# Reshaping a nanobody against a ferredoxin subunit

The target was the ferredoxin subunit of nitrite reductase and ring-hydroxylating dioxygenase from Methanosarcinaceae.

Target sequence: MSAWIVAMEDKLAEEKMNVITVEGKKILLIRKEGTVYAIDNKCPHMGCPLKGGILEGYVLKCSCHNWGFDIRTGMNAKTGAYVDKPDSKVSTYQTKISDGNISVML

Starting nanobody, numbered sequentially along the chain: QVQLQESGGGLVQAGGSLRLSCTTSGFTSSIKVLSWFRQAPGEEREFVGAIRSRDGITDYADSVKGRFTISRDNAKNTFYLQMNSLKTEDTAVYYCAAYVDDPDDDGNRKKYWGQGTQVTVSS

The predicted pose of the binder on its target:
């Protein structure tokens, strides 16, 4: 069963990122063009966190080896040190803003 | 306090071998990933390869795959880059970079760079 979980106050500025822990999972929140996107905070390449990466358009490049991910879909943009591997994408989560908070659906 | 020190660079003929070392000291948290990068004059710093400390899994840039190998000696706090079958295109300053969890920024890592060591491959 899916449920909305309050992640943080609605104070995430444009192109800023924040990591939240929801049910033991680290999720990265990113605001881009007014929308808050939510993805796993773990690059599948070497396990580096995606927080602190460089956001170029909708592609977030991991700071360790520049694997890039489209924050809307979680799909690998095949950038940087990319090598074709299984499980090369990141999970995404729905978000909403209500009652002054950003919430995520797990 | 935190230090990464590269050594082992020098002049070598094409087809030759060199082993670079990256000696680490002063870290209060374990290094999660150790990477090698290189930079030729007038070019961007480029990825060479990485080793993940937890399980020893490695990855390499296509340009060096099969010729370069990363290894680790935990007793000496040292990581190695073994470079075989060197080409003139491998001429660059080589840097190691270490990634540790950031205790002051939850969900992020700090990156530390060495000073670099010159590798020159002559024909």
């Amino acid at each position: 069963m899916s449920a909305w979980i309050v992640a943080m106050e609605d104070k995430l500025a444009e192109e800023k990122m924040n990591v939240i822990t929801v049910e033991g999972k680290k999720i990265l929140l990113i605001r881009k063009e007014g929308t808050v996107y939510a993805i796993d905070n773990k690059c599948p390449h070497m396990g580096c966190p995606l927080k602190g990466g460089i956001l170029e358009g909708y592609v977030l490049k991991c700071s360790c080896h520049n694997w890039g991910f489209d924050i809307r879909t979680g799909m690998n943009a095949k950038t940087g040190a990319y090598v074709d591997k299984p499980d090369s994408k990141v999970s995404t989560y729905q978000t909403k803003i209500s009652d002054g908070n950003i919430s995520v659906m797990l | 306090q935190v230090q990464l020190q590269e050594s082992g660079g020098g002049l070598v003929q094409a087809g030759g071998s060199l082993r670079l070392s990256c000696t680490t000291s002063g870290f209060t948290s374990s290094i999660k990933v150790l990477s090698w990068f290189r930079q030729a004059p007038g070019e961007e710093r480029e990825f060479v390869g990485a080793i993940r400390s937890r399980d020893g899994i490695t990855d390499y840039a296509d340009s060096v795959k099969g010729r370069f190998t990363i290894s680790r000696d935990n007793a000496k706090n040292t990581f190695y880059l073994q470079m075989n079958s060197l080409k003139t295109e491998d001429t660059a300053v080589y840097y190691c970079a270490a990634y540790v969890d950031d205790p002051d920024d939850d969900g992020n890592r700090k990156k530390y760079w060495g000073q670099g060591t010159q590798v020159t491959v002559s024909s």

Nothing was measured in the lab, and all structures and effects on binding were predicted by a model.

## The loops facing target Met46 and Cys64

The first mutant changed the binder's valine 33 to glutamine in CDR1, plus aspartate 105 to glutamate and asparagine 108 to aspartate in CDR3. Binding was expected to decrease relative to the starting design, which remained the baseline. Val33 had rested against target Met46, while Asp105 and Asn108 met target Lys51 through a salt bridge and packing, respectively. The mutant could not be placed reliably, so the cause stayed unclear.

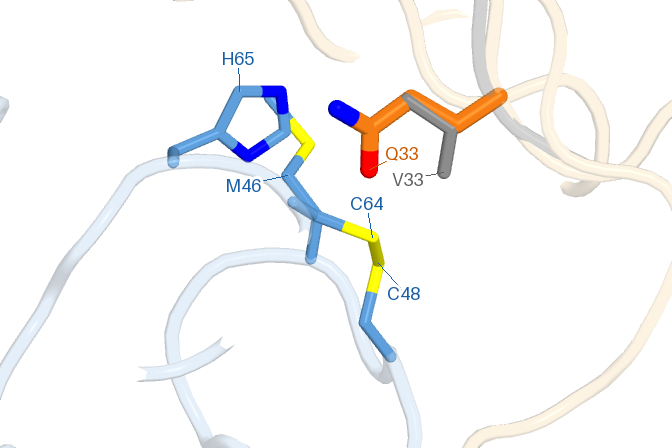
Valine 33 to glutamine, overlaid on the earlier pose, with the old side chain gray, the new one orange, and target Met46, Cys64 and His65 blue. The close-ups each come from a single predicted structure, whose polar contacts are dashed; a bond that most other predictions lack is treated as absent in the text.

When the binder took on arginine 109 to tryptophan in CDR3, its predicted engagement was greatly enhanced. Arginine had packed only against target Pro49, whereas tryptophan covered target Gly47, Cys48, Pro49 and Cys64. A broad, flat ring probably suited this largely nonpolar patch better than a flexible, charged chain. This mutant became the baseline.

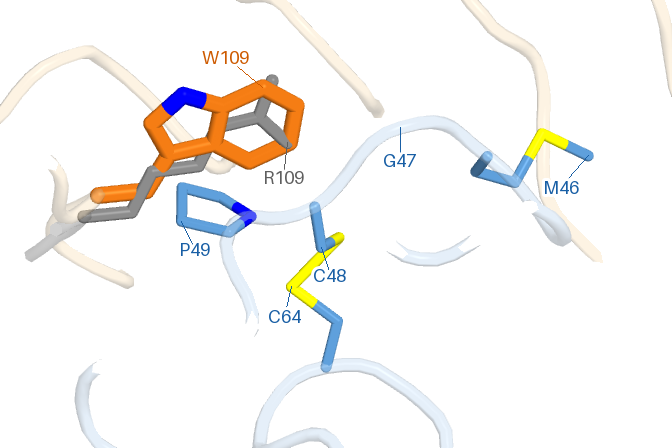
Arginine 109 to tryptophan beside target Gly47, Cys48, Pro49 and Cys64.

After isoleucine 57 to methionine in CDR2, the binder was predicted to hold on about as tightly as the baseline. Methionine settled against target Met46, which isoleucine had only grazed, but the closer contact brought no evident benefit. Ile57 stayed.

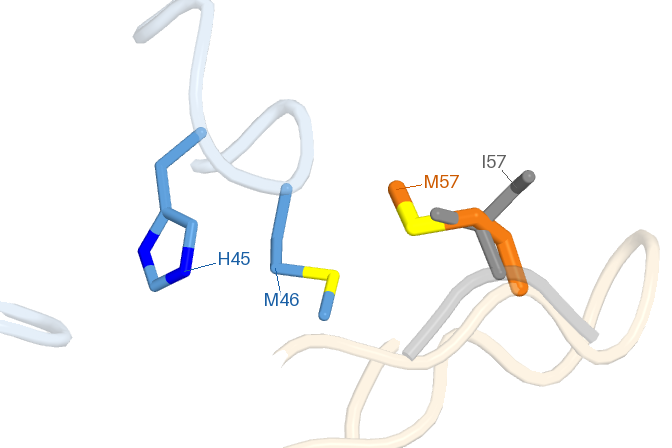
Isoleucine 57 to methionine near target His45 and Met46.

Valine 33 to isoleucine, paired with tyrosine 99 to histidine in CDR3, read as a gain for predicted binding. In the baseline, Val33 only brushed target Met46 and His65; the larger isoleucine packed against both. His99 stayed against target Cys64 but lost tyrosine's hydrogen bond to its backbone.

Elsewhere, binder Arg52 and Lys111 gained hydrogen bonds to the backbones of target Met46 and Ser63, respectively, while some contacts lapsed, including Trp109's with target Gly47. A snugger fit may have outweighed the losses, though neither substitution could be credited alone. Both were carried forward.

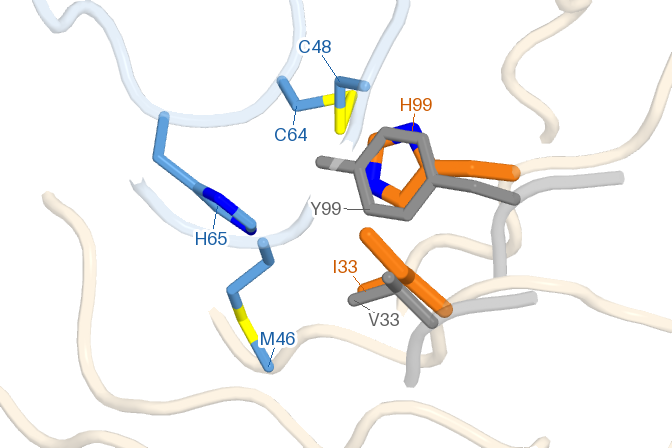
Valine 33 to isoleucine and tyrosine 99 to histidine, with target Met46, Cys64 and His65.

Changing isoleucine 33 to leucine and aspartate 105 to serine seemed to hurt modelled binding badly. Leucine still reached target Met46 and His65, and added Cys64, but serine gave up the salt bridge to target Lys51. Binder Asp106 also lost its bridge to target Lys26, and Arg52 its bond to the target backbone. These polar losses plausibly mattered more than the added packing, and the pair was dropped.

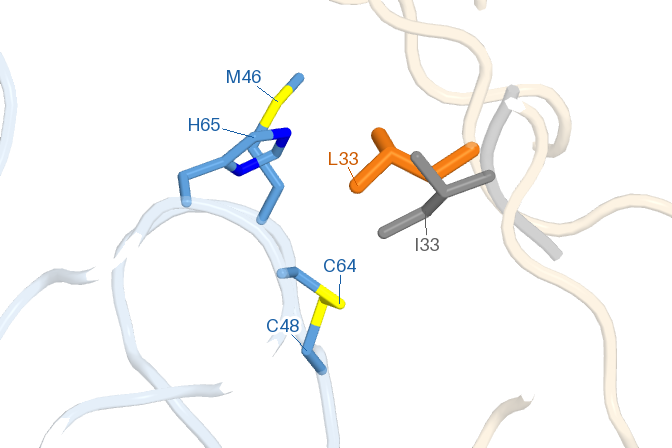
Isoleucine 33 to leucine among target Met46, Cys48, Cys64 and His65.

## Around target His65, Asn41 and Pro49

With serine 35 to tyrosine in CDR1, binding was expected to fall far below the baseline. Serine's hydrogen bond to target His65 gave way to packing against target Cys64, and binder Ile33 lost touch with His65 too. The ring was probably too bulky for this spot, so Ser35 stayed.

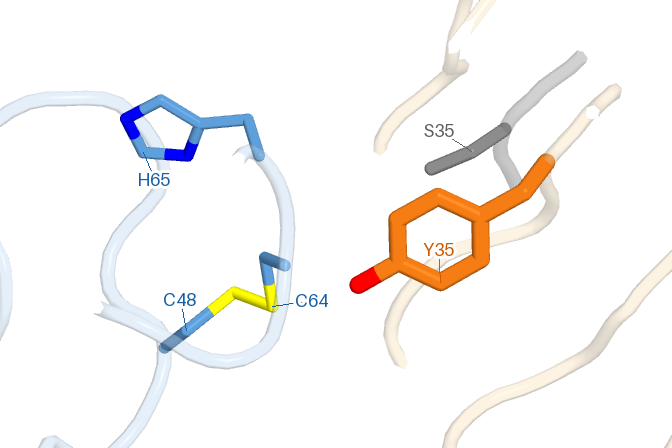
Serine 35 to tyrosine near target Cys48, Cys64 and His65.

When the binder took on alanine 50 to phenylalanine and arginine 52 to valine in CDR2, plus glycine 107 to leucine in CDR3, its predicted engagement was severely impaired. Ala50 and Arg52 had both lain against target Met46, and Gly107's backbone had hydrogen-bonded to target Asn41. Crowding at the two small positions was possible, but no dependable structure emerged to show it. None was kept.

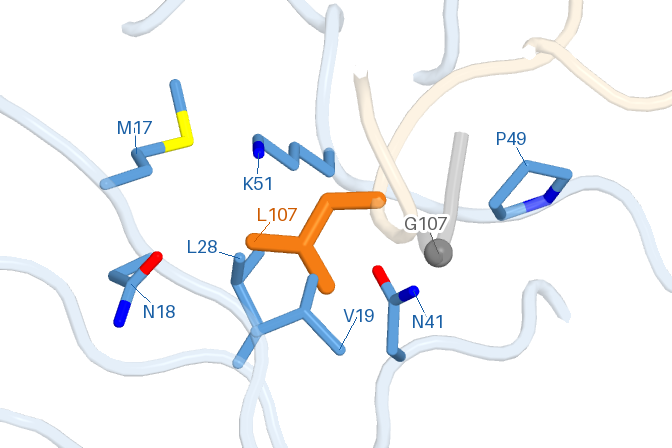
Glycine 107 to leucine, overlaid on the earlier pose near target Val19, Asn41, Pro49 and Lys51.

After serine 35 to asparagine, isoleucine 57 to threonine and tryptophan 109 to leucine, the binder was predicted to hold on much more loosely. Asn35 preserved the hydrogen bond to target His65, and Thr57 skimmed target Met46 as isoleucine had. Leu109 retained target Cys48 and Pro49 but missed Cys64. Losing the large ring was the likeliest explanation, though it was not isolated here. The baseline stood.

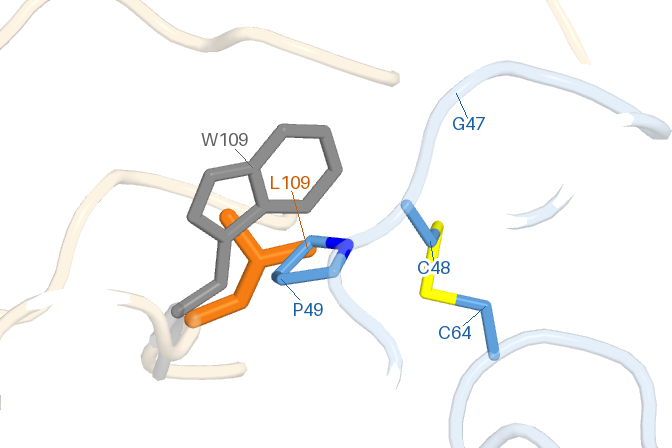
Tryptophan 109 to leucine beside target Gly47, Cys48, Pro49 and Cys64.

Isoleucine 33 to phenylalanine, isoleucine 51 to valine in CDR2 and lysine 111 to methionine in CDR3 amounted to a heavy predicted loss. Ile51 had hardly touched the target, so suspicion fell on an oversized ring beside target Met46 and His65, or on removing Lys111's bond to target Ser63. The binding mode was too uncertain to tell, and the mutant was discarded.

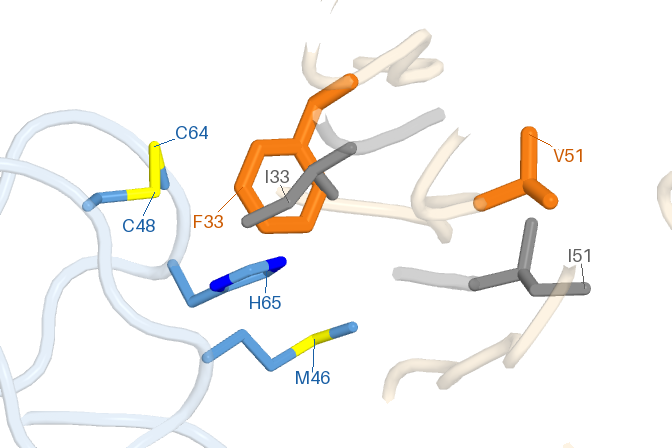
Isoleucine 33 to phenylalanine and isoleucine 51 to valine, with target Met46, Cys64 and His65.

The aspartate 106 to glutamate substitution in CDR3 seemed to do nothing for computed binding. The longer acid traded a salt bridge with target Lys26 for a backbone hydrogen bond to target Lys51, perhaps an even exchange. Asp106 was retained.

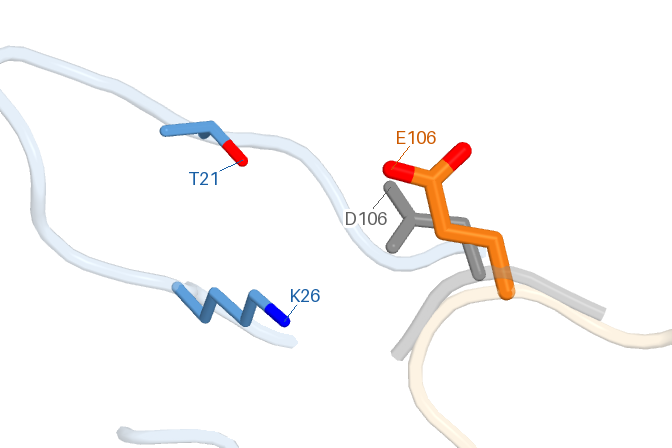
Aspartate 106 to glutamate near target Thr21 and Lys26.

Once alanine 50 to leucine, glycine 107 to valine and tryptophan 109 to arginine were combined, binding was expected to drop steeply. No trustworthy pose was found. The mutant undid the favorable tryptophan substitution while enlarging the small residues facing target Met46 and Asn41, so any of the three could have contributed. It was set aside.

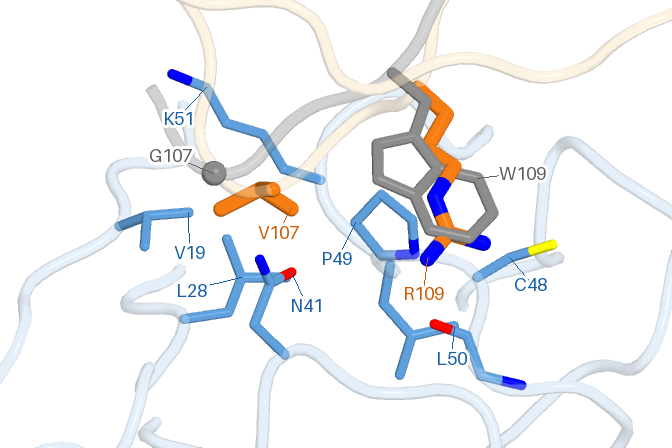
Tryptophan 109 to arginine and glycine 107 to valine, overlaid on the earlier pose near target Asn41, Cys48 and Pro49.

## The target backbone at Ser63 and Met46

When the binder took on histidine 99 to phenylalanine and lysine 111 to arginine, its modelled engagement was impaired. Phe99 still lay against target Cys64, Arg111 still bonded to the backbone of target Ser63, and other CDR3 residues even gained contacts. The contacts did not explain the decline, and neither substitution was kept.

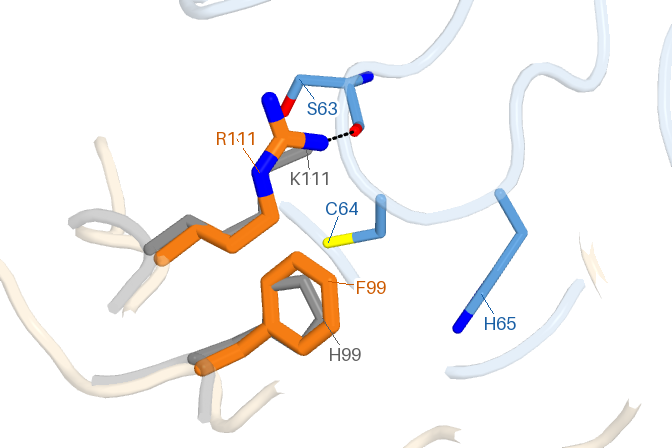
Histidine 99 to phenylalanine and lysine 111 to arginine beside target Ser63, Cys64 and His65.

After arginine 52 to tryptophan, glycine 107 to tyrosine and asparagine 108 to serine, the predicted grip was far looser than the baseline's. The original residues had engaged target Met46, Asn41 and Lys51, respectively, but their replacements could not be positioned with confidence. Glycine permits backbone shapes that other residues resist, so a distorted CDR3 was one possibility. The baseline was unchanged.

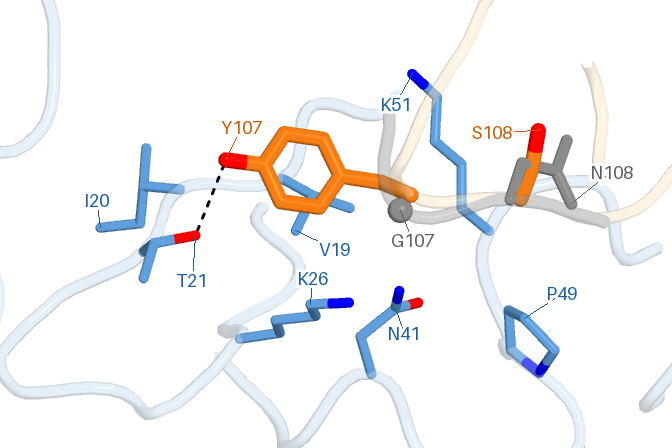
Glycine 107 to tyrosine and asparagine 108 to serine near target Val19, Lys26, Asn41 and Lys51.

Arginine 52 to asparagine with lysine 111 to aspartate came out as a large loss for predicted binding. The shorter side chains scarcely reached target Met46 and Ser63, and both hydrogen bonds to the target backbone disappeared. Binder Ile33 also slipped off target His65. Reach, positive charge or both probably mattered, and the pair was rejected.

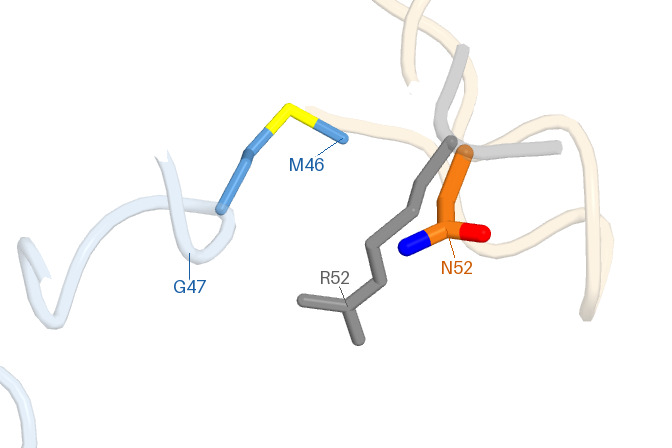
Arginine 52 to asparagine beside target Met46 and Gly47.

## Around target Lys51 and His45

The asparagine 108 to tyrosine substitution seemed to make little difference to predicted binding. Tyrosine kept the packing against target Lys51 and extended it to Gly52, while binder Trp109 regained target Gly47. The wider contact apparently added too little, and the baseline stayed.

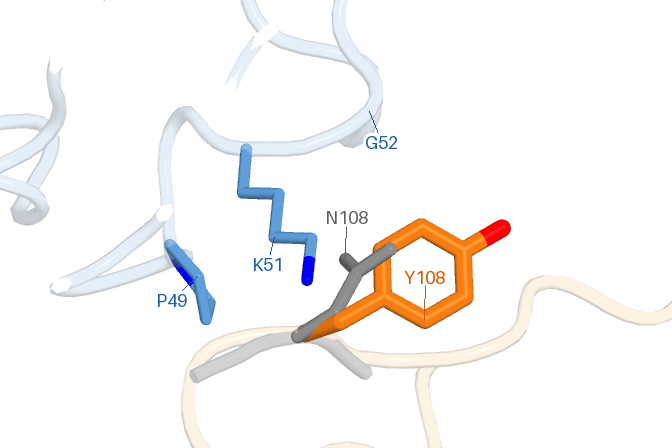
Asparagine 108 to tyrosine beside target Pro49, Lys51 and Gly52.

With lysine 32 to arginine in CDR1, binding was expected to stay level. The charge was conserved and neither side chain made lasting contact with the target, which fitted that result. The mutant was not adopted.

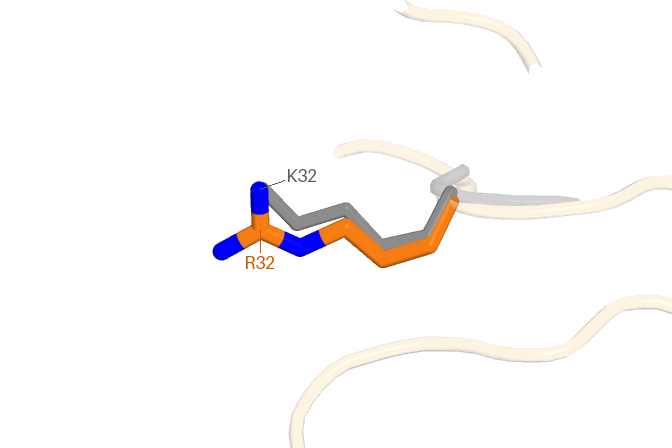
Lysine 32 to arginine, with no target residue near enough to draw.

When the binder took on lysine 32 to arginine, isoleucine 57 to tyrosine and asparagine 108 to tyrosine together, its predicted engagement was enhanced. Tyr57 packed against target Met46 and hydrogen-bonded to target Lys85, a bond methionine had not offered. Tyr108 again covered target Lys51 and Gly52, Arg32 had no stable partner, and Trp109 exchanged target Cys64 for Gly47.

Because the other two substitutions had each been neutral alone, Tyr57 was the likeliest contributor, although a joint effect remained possible. All three entered the baseline.

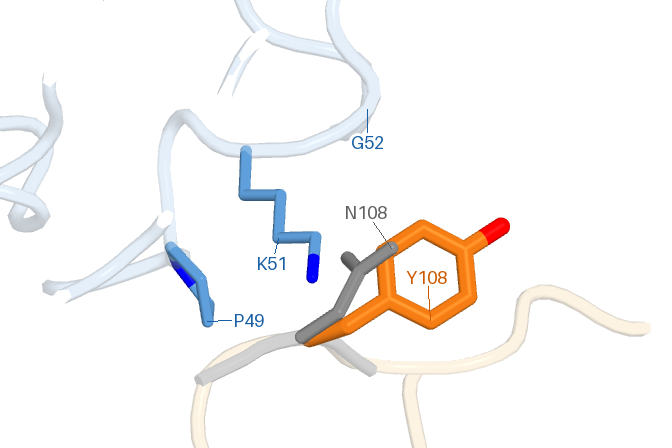
Asparagine 108 to tyrosine in the combined mutant, with target Pro49, Lys51 and Gly52.

After aspartate 59 to asparagine in CDR2, the binder was predicted to hold on more loosely. Asparagine kept the hydrogen bond to target His45 and added packing there, and both it and binder Tyr57 gained bonds to target Asp84. These contacts did not account for the loss; perhaps the negative charge itself was useful. Asp59 stayed.

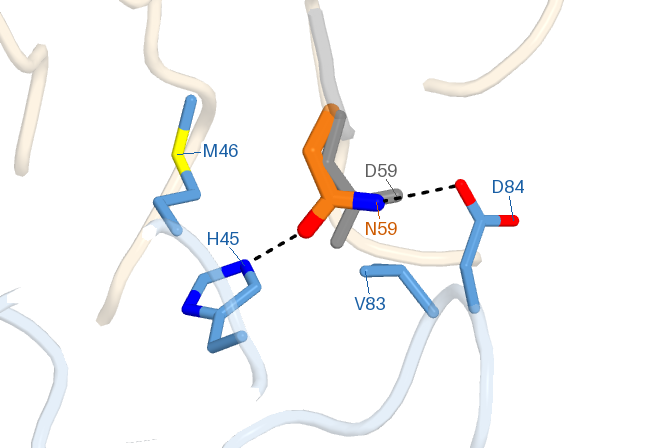
Aspartate 59 to asparagine near target His45, Met46, Val83 and Asp84.

## The whole interface

The best design carried Arg32, Ile33, Tyr57, His99, Tyr108 and Trp109. It was predicted to bind far better than the start, with moderate confidence in the modelled interface.

Final sequence: QVQLQESGGGLVQAGGSLRLSCTTSGFTSSIRILSWFRQAPGEEREFVGAIRSRDGYTDYADSVKGRFTISRDNAKNTFYLQMNSLKTEDTAVYYCAAHVDDPDDDGYWKKYWGQGTQVTVSS

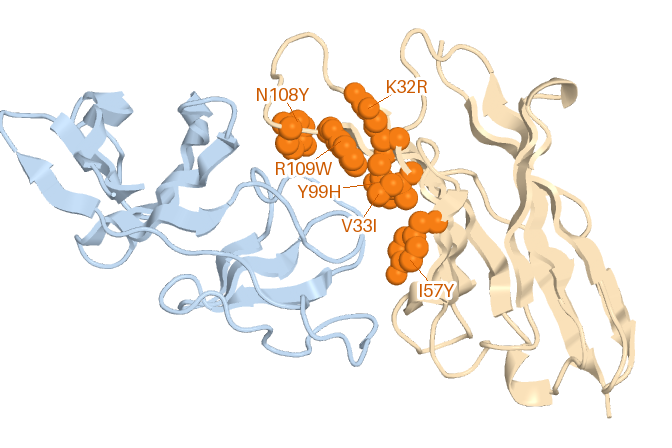
The final complex, with the target pale blue, the binder pale orange and side chains that differ from the start as orange spheres.

The predictions favored a binder that covered the target's Met46 to Pro49 stretch and neighboring Cys64 and His65. The clearest preference was for a broad aromatic ring at binder position 109. Isoleucine at 33 with histidine at 99 worked as a pair, and position 57 appeared to suit a tyrosine that could both pack and hydrogen-bond. Framework Phe47 lay against target His65 and Ala81 but was never varied.

Around that core, the predictions favored a small hydrogen-bonding residue at binder position 35 and aspartate at 59. Combined substitutions also suggested keeping long, basic side chains at 52 and 111, and aspartate at 105 opposite target Lys51. Positions 32, 106 and 108 tolerated the single substitutions tried.

The changes to avoid, by these predictions, were a bulky ring at 35, removal of the charge at 59 and, on the less direct evidence of combined mutants, enlargement of binder Ala50 or Gly107.